The starting design is an antibody Fv, a paired heavy and light variable domain, set against the gamma-1 subunit (isoform X1) of the AP-1 complex from Zeugodacus cucurbitae. Every structure and every effect on binding described here is a model's prediction, presumably a reasonable one, and none has been measured.

Target sequence: MDRNPQGPILTVLNKNDLLVQLVPVRRNDHLQIFMTTTNNSPTTLEEYICQAAVPRAFSLQMLSPSAMVLPPGGVITQELRVVSTSNAILRMRLRILYTVDGQLVVEQTEVTGFPDAALE

Starting design: VH: EVQLVESGGGLVQPKGSLKLSCATSGFTFSDYTMHWVRQAPGKDLEWVARIASKLLNYATYYAASVKDRITISRDDSQSMLYLEMNSLRSEDTAMYYCVRILSIEIPHALGFWGQGTTLTVSS VL: EIQMTQTTSSLSASLGDRVTISCRASQDVGDVVNWYQQQPDGAVKLLIYYASTLHSGVPSRFSGSGSGTDYSLTITNLEQEDIATYFCQQVLGVEWTFGGGTKLEIK

Residues are numbered sequentially along each chain rather than by an antibody scheme, and those labelled heavy or light belong to the binder. The Fv lies across several target strands and their adjoining loops. In CDR-H2, heavy Leu55 rests on target Val69, and heavy Leu56 on target Glu46 and Glu47. Heavy Arg50 and the framework residue heavy Tyr61 both hydrogen-bond to the backbone of target Gly102, and the tyrosine also lies against target Asp101 and Gly102. From CDR-H3, heavy Pro107 meets target Glu47 and Ile49, while heavy His108 meets target Leu104.

Light Val32 and Leu92 also pack against that leucine, and light Leu92 forms a main-chain hydrogen bond with it. Light Tyr50 covers target Gln51 and Leu97, and light Val94 sits by target Gly102 and Gln103. Each step below is made on, and compared with, the best design so far, called the parent.

The first step is heavy Thr33→Leu, in CDR-H1, where the threonine only grazes target Glu47. Computed binding goes down, and the starting design remains the parent. The leucine makes no closer contact with the glutamate. Nearby, heavy His108 gains contact with target Leu97, while heavy Pro107 loses its packing on Glu47. A larger hydrocarbon side chain has little to offer a carboxylate, and it may disturb CDR-H3 as well.

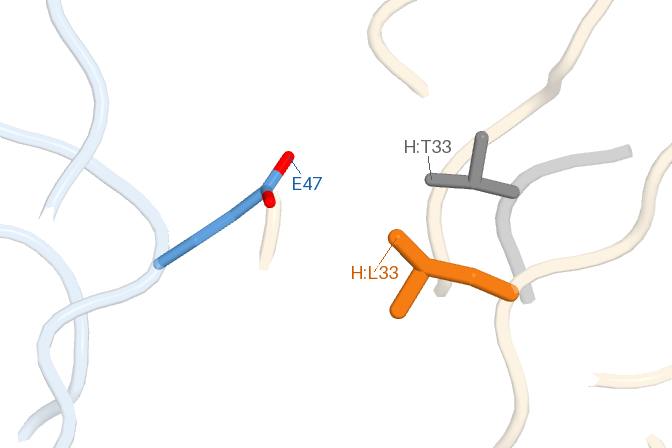
Heavy Thr33→Leu beside target Glu47, with the old side chain in gray, the new one in orange and the target's residues in blue. Only one of the repeated predictions is pictured each time, with dashes for its possible hydrogen bonds; the description keeps to bonds found in a majority of the models.

Light Gly30→Ser adds a small side chain in CDR-L1, at a position that just brushes target Val106. Predicted affinity is higher, and this variant becomes the parent. The serine now packs against the valine. It probably fills a little space that glycine leaves empty, and it may also make the loop less flexible.

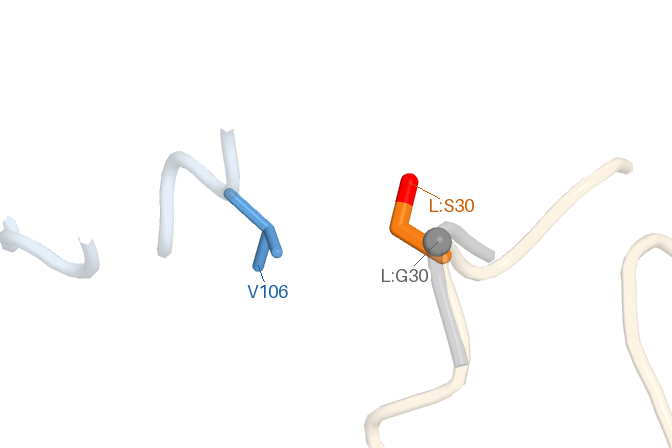
Light Gly30→Ser with target Val106.

In CDR-H3, heavy Ile104 has only a glancing contact with target Met68, and the next step is heavy Ile104→Thr. Computed binding is essentially unchanged, so the parent stays. Threonine touches the methionine just as lightly. Both side chains branch at the beta carbon, and the extra hydrophobic surface of isoleucine seems to contribute little here.

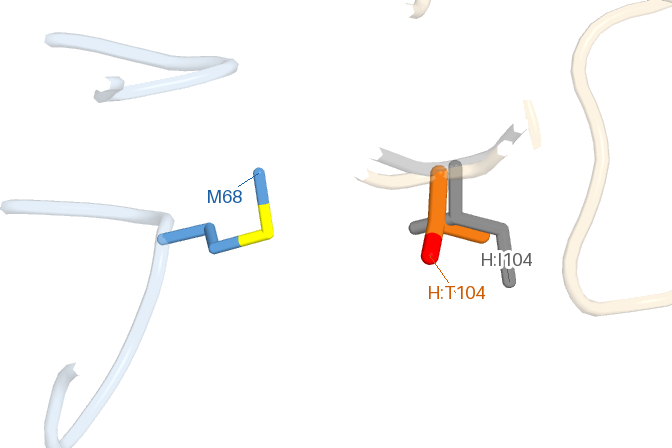
Heavy Ile104→Thr with target Met68.

Heavy Arg50→Gln alters the CDR-H2 residue that hydrogen-bonds to the backbone of target Gly102. Predicted affinity is far lower, and the change is dropped. The variant cannot be placed on the target with confidence, so its contacts are unknown. Glutamine can donate a hydrogen bond, but it is shorter and uncharged, and may be unable to reach the target loop as arginine does.

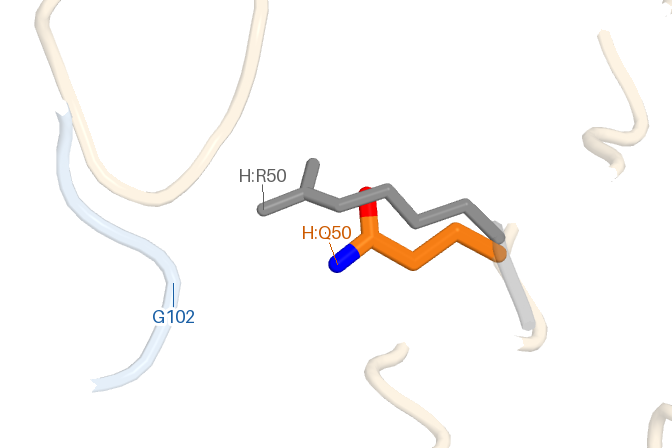
Heavy Arg50→Gln near target Gly102, with the variant laid onto the parent's pose.

The step heavy His108→Leu replaces the CDR-H3 ring that lies against target Leu104. This is expected to hurt badly, and histidine is retained. No reliable binding arrangement emerges. Although leucine might seem a natural partner for another leucine, the site may depend on the flat shape of the imidazole or on its polar nitrogens.

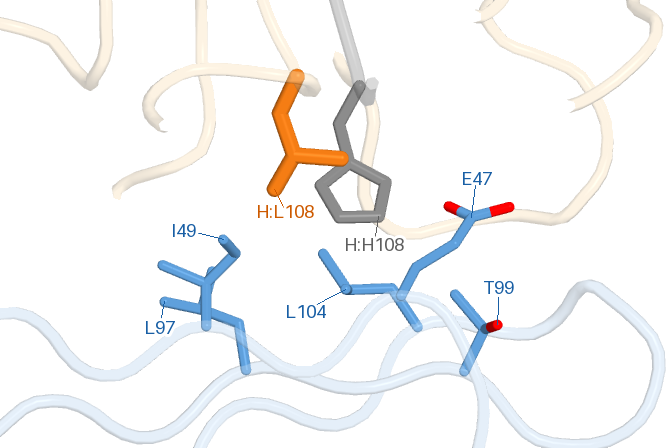
Heavy His108→Leu among target Glu47, Ile49, Leu97, Thr99 and Leu104.

One position earlier, heavy Pro107 packs against target Glu47 and Ile49. With heavy Pro107→Val, computed binding goes down, and the parent is kept. Valine holds on to the glutamate but no longer packs on the isoleucine. Losing that hydrophobic contact is a plausible cause, as is losing the restraint that proline places on the CDR-H3 backbone.

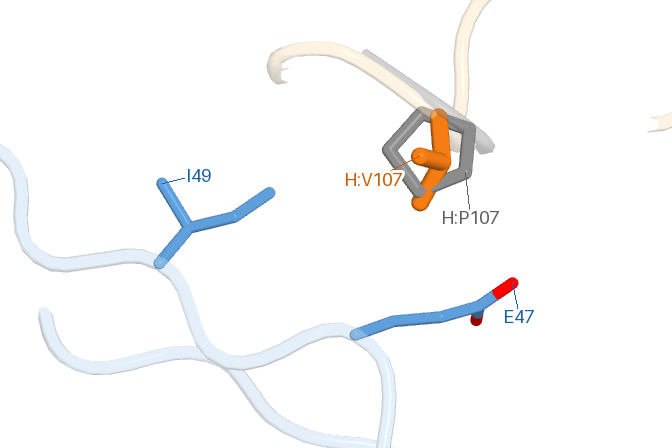
Heavy Pro107→Val with target Glu47 and Ile49.

Light Leu92→Trp changes a CDR-L3 residue that engages target Leu104 through both side-chain packing and a main-chain hydrogen bond. Predicted affinity is much lower, and the change is not carried forward. The modelled complex is too uncertain to read contacts from. A backbone hydrogen bond requires close approach, and the bulky indole may hold the loop away from the target strand.

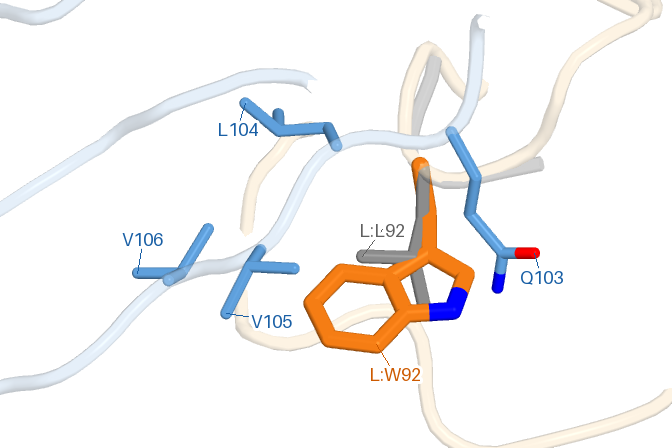
Light Leu92→Trp beside target Gln103, Leu104, Val105 and Val106.

The following step returns to the histidine on target Leu104, with heavy His108→Met. Computed binding goes down sharply, and the parent stands. Methionine loses the packing on Leu104 and only skims target Ile49 and Leu97. Since neither a branched nor a flexible nonpolar side chain stands in for histidine, hydrophobicity alone appears insufficient at this position.

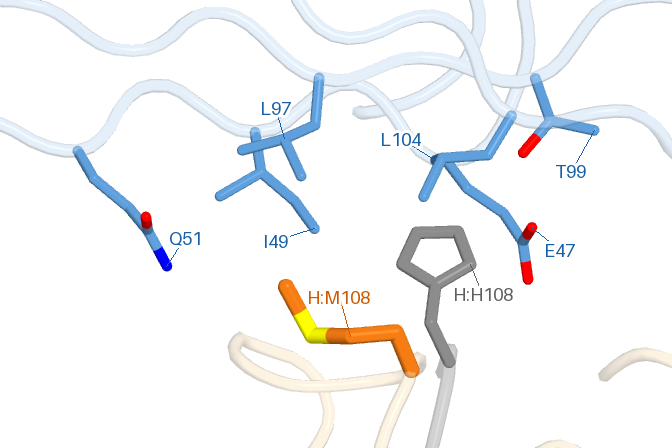
Heavy His108→Met among target Glu47, Ile49, Gln51, Leu97, Thr99 and Leu104.

Light Val91→Asp introduces a negative charge in CDR-L3, where the valine makes marginal contact with target Leu104. The change is expected to hurt severely and is discarded. The model finds no dependable placement for this variant. A carboxylate is costly to shield from water beside a hydrophobic patch, and the valine may also support its own loop in ways that target contacts do not reveal.

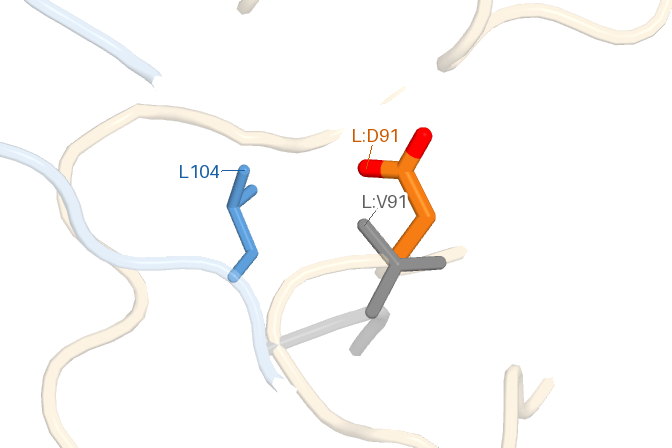
Light Val91→Asp with target Leu104.

Heavy Thr33→Trp puts a large aromatic ring in place of the threonine at the fringe of target Glu47. Predicted affinity is far lower, leaving the parent as it is. Here too the position of the Fv on the target becomes uncertain. Taken with the leucine result, this suggests that nonpolar bulk suits the spot poorly, and that a broad, rigid ring is especially hard to accommodate.

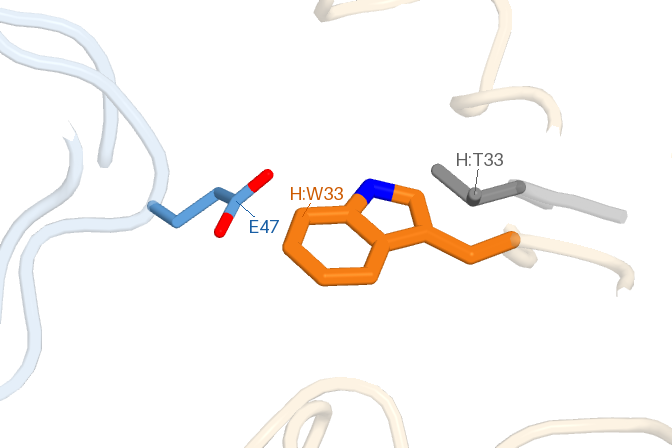
Heavy Thr33→Trp with target Glu47.

Light Ser30→Arg lengthens and charges the side chain that now rests on target Val106. Computed binding goes down, so serine stays. Arginine still packs on the valine, and the contacts therefore do not explain the loss. One possibility is that a long, flexible side chain pays a price for being confined without finding a partner for its charge.

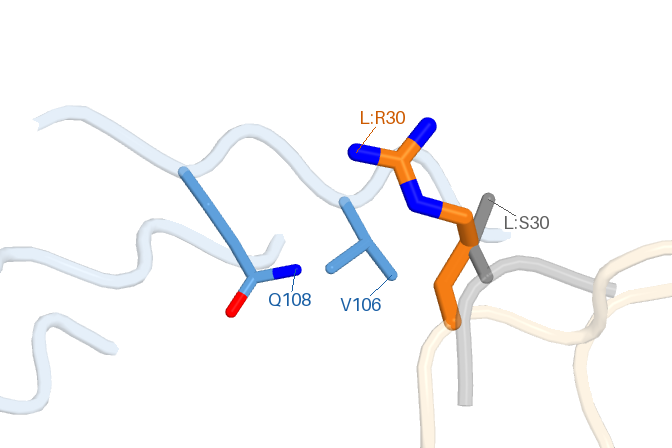
Light Ser30→Arg with target Val106 and Gln108.

With heavy Thr33→Lys, the threonine that lightly touches target Glu47 gives way to a long, basic side chain. Predicted affinity is higher, and the variant, which also carries light Ser30, becomes the new parent. The lysine forms a salt bridge with Glu47. Heavy His108 gains a hydrogen bond to the same glutamate, while heavy Leu56 ceases to pack on it. Charge complementarity is the likely explanation: leucine and tryptophan also add size, but only lysine brings a positive group on a slender chain to meet the carboxylate.

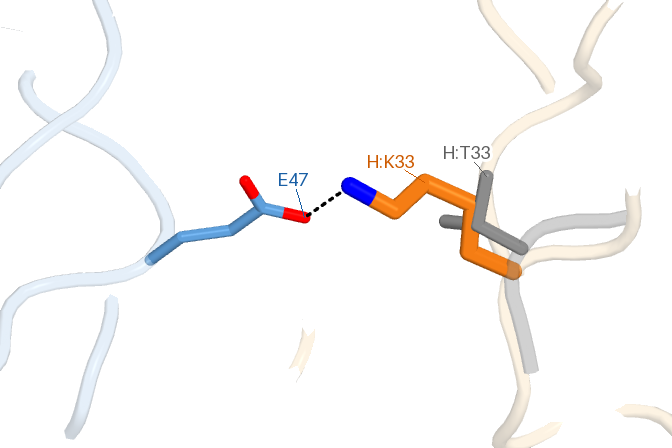
Heavy Thr33→Lys with target Glu47.

Heavy Arg50→Asn revisits the hydrogen-bond donor to the backbone of target Gly102. Computed binding goes down steeply, and arginine is kept. Asparagine makes no consistent contact with the target, and the main-chain bond between light Leu92 and target Leu104 disappears too. Both shorter amides thus fare poorly, which suggests that the reach, and perhaps the charge, of arginine helps seat this stretch of the target against both chains.

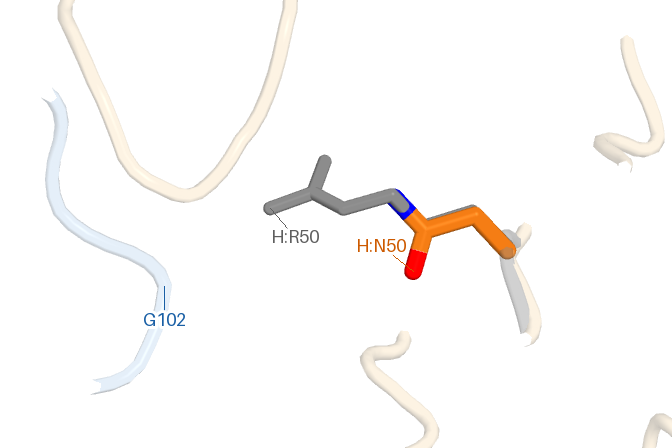
Heavy Arg50→Asn near target Gly102.

Heavy Glu105, in CDR-H3, lies just within reach of target Ile49 and Met68. The change heavy Glu105→Thr is expected to hurt, and it is not adopted. Threonine keeps the faint contact with the isoleucine and loses the one with the methionine. So small a difference hardly accounts for the result, and an effect on loop conformation is only a conjecture.

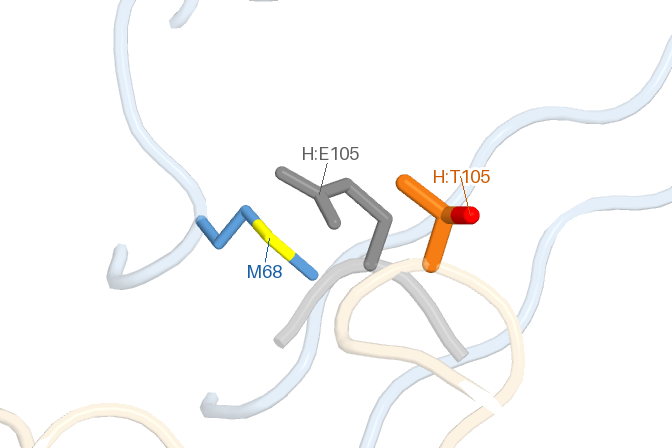
Heavy Glu105→Thr with target Met68.

Heavy Leu56→Val shortens a CDR-H2 side chain that, in the current parent, packs on target Glu46. Predicted affinity is about the same, and the parent is unchanged. Valine keeps that contact and adds packing on target Val69, yet the addition brings no evident gain. The position seems to be undemanding about the shape of its side chain.

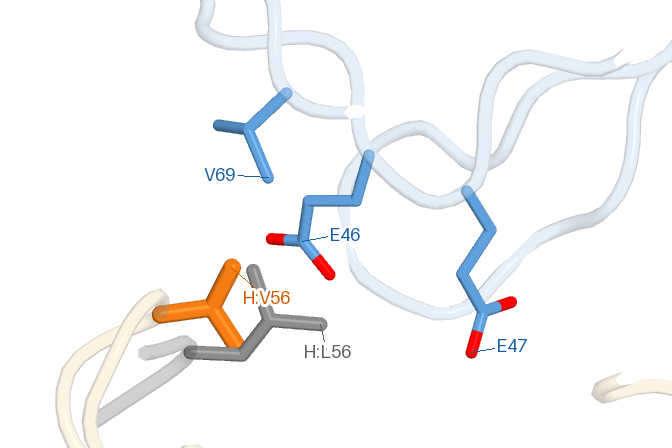
Heavy Leu56→Val with target Glu46, Glu47 and Val69.

Heavy Leu56→Ser exchanges the same leucine on target Glu46 for a small polar residue. Computed binding holds roughly level, and leucine again stays. Serine only brushes the glutamate, and light Val94 loses its packing on target Gly102. Since contacts can be gained or lost with little consequence, the packing of heavy residue 56 probably contributes little.

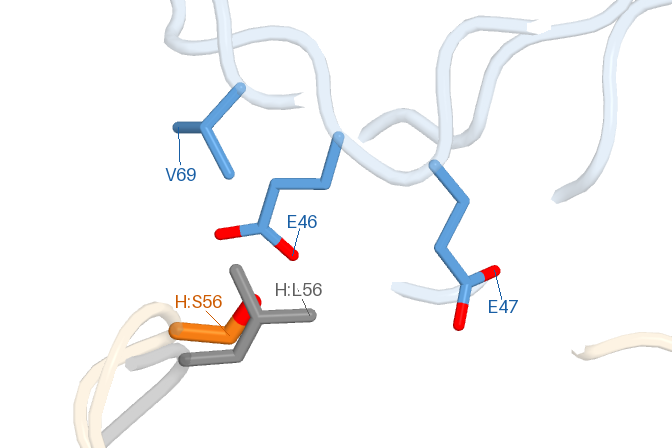
Heavy Leu56→Ser with target Glu46, Glu47 and Val69.

The best design overall carries light Gly30→Ser and heavy Thr33→Lys. Its predicted affinity is higher than that of the starting design, and its interface is modelled with confidence. Most of the original contacts persist alongside the new ones at target Glu47 and Val106. Light Leu92 also makes a backbone hydrogen bond to target Gln103, against which light Val94 no longer packs.

Final design: VH: EVQLVESGGGLVQPKGSLKLSCATSGFTFSDYKMHWVRQAPGKDLEWVARIASKLLNYATYYAASVKDRITISRDDSQSMLYLEMNSLRSEDTAMYYCVRILSIEIPHALGFWGQGTTLTVSS VL: EIQMTQTTSSLSASLGDRVTISCRASQDVSDVVNWYQQQPDGAVKLLIYYASTLHSGVPSRFSGSGSGTDYSLTITNLEQEDIATYFCQQVLGVEWTFGGGTKLEIK

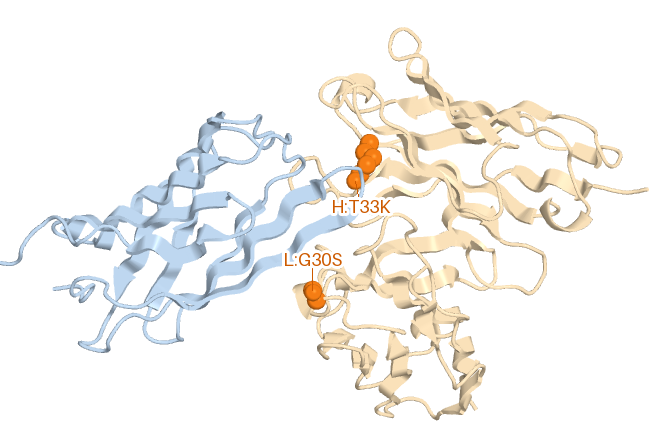
The whole final complex, with the target in pale blue, the binder in pale orange and the side chains that differ from the start as orange spheres.

The predictions favor a binder that holds the target from Gly102 to Leu104 closely and answers the charge of target Glu47. That means arginine at heavy 50 to reach the Gly102 backbone, histidine at heavy 108 to touch both Leu104 and Glu47, and moderately sized hydrophobic residues at light 91 and 92. Lysine is preferred at heavy 33 for its salt bridge, proline at heavy 107 against target Ile49, and a small serine at light 30 against target Val106. Glutamate is preferred to threonine at heavy 105, for reasons that remain unclear. Heavy Leu55 and Tyr61 and light Val32 and Tyr50 keep their contacts but are never varied, so their importance is untested, while heavy 56 and 104 tolerate the smaller residues tried.

The same predictions argue against shorter amides at heavy 50, nonpolar replacements for heavy His108, nonpolar bulk at heavy 33, a large ring at light 92, a negative charge at light 91 and a long basic side chain at light 30.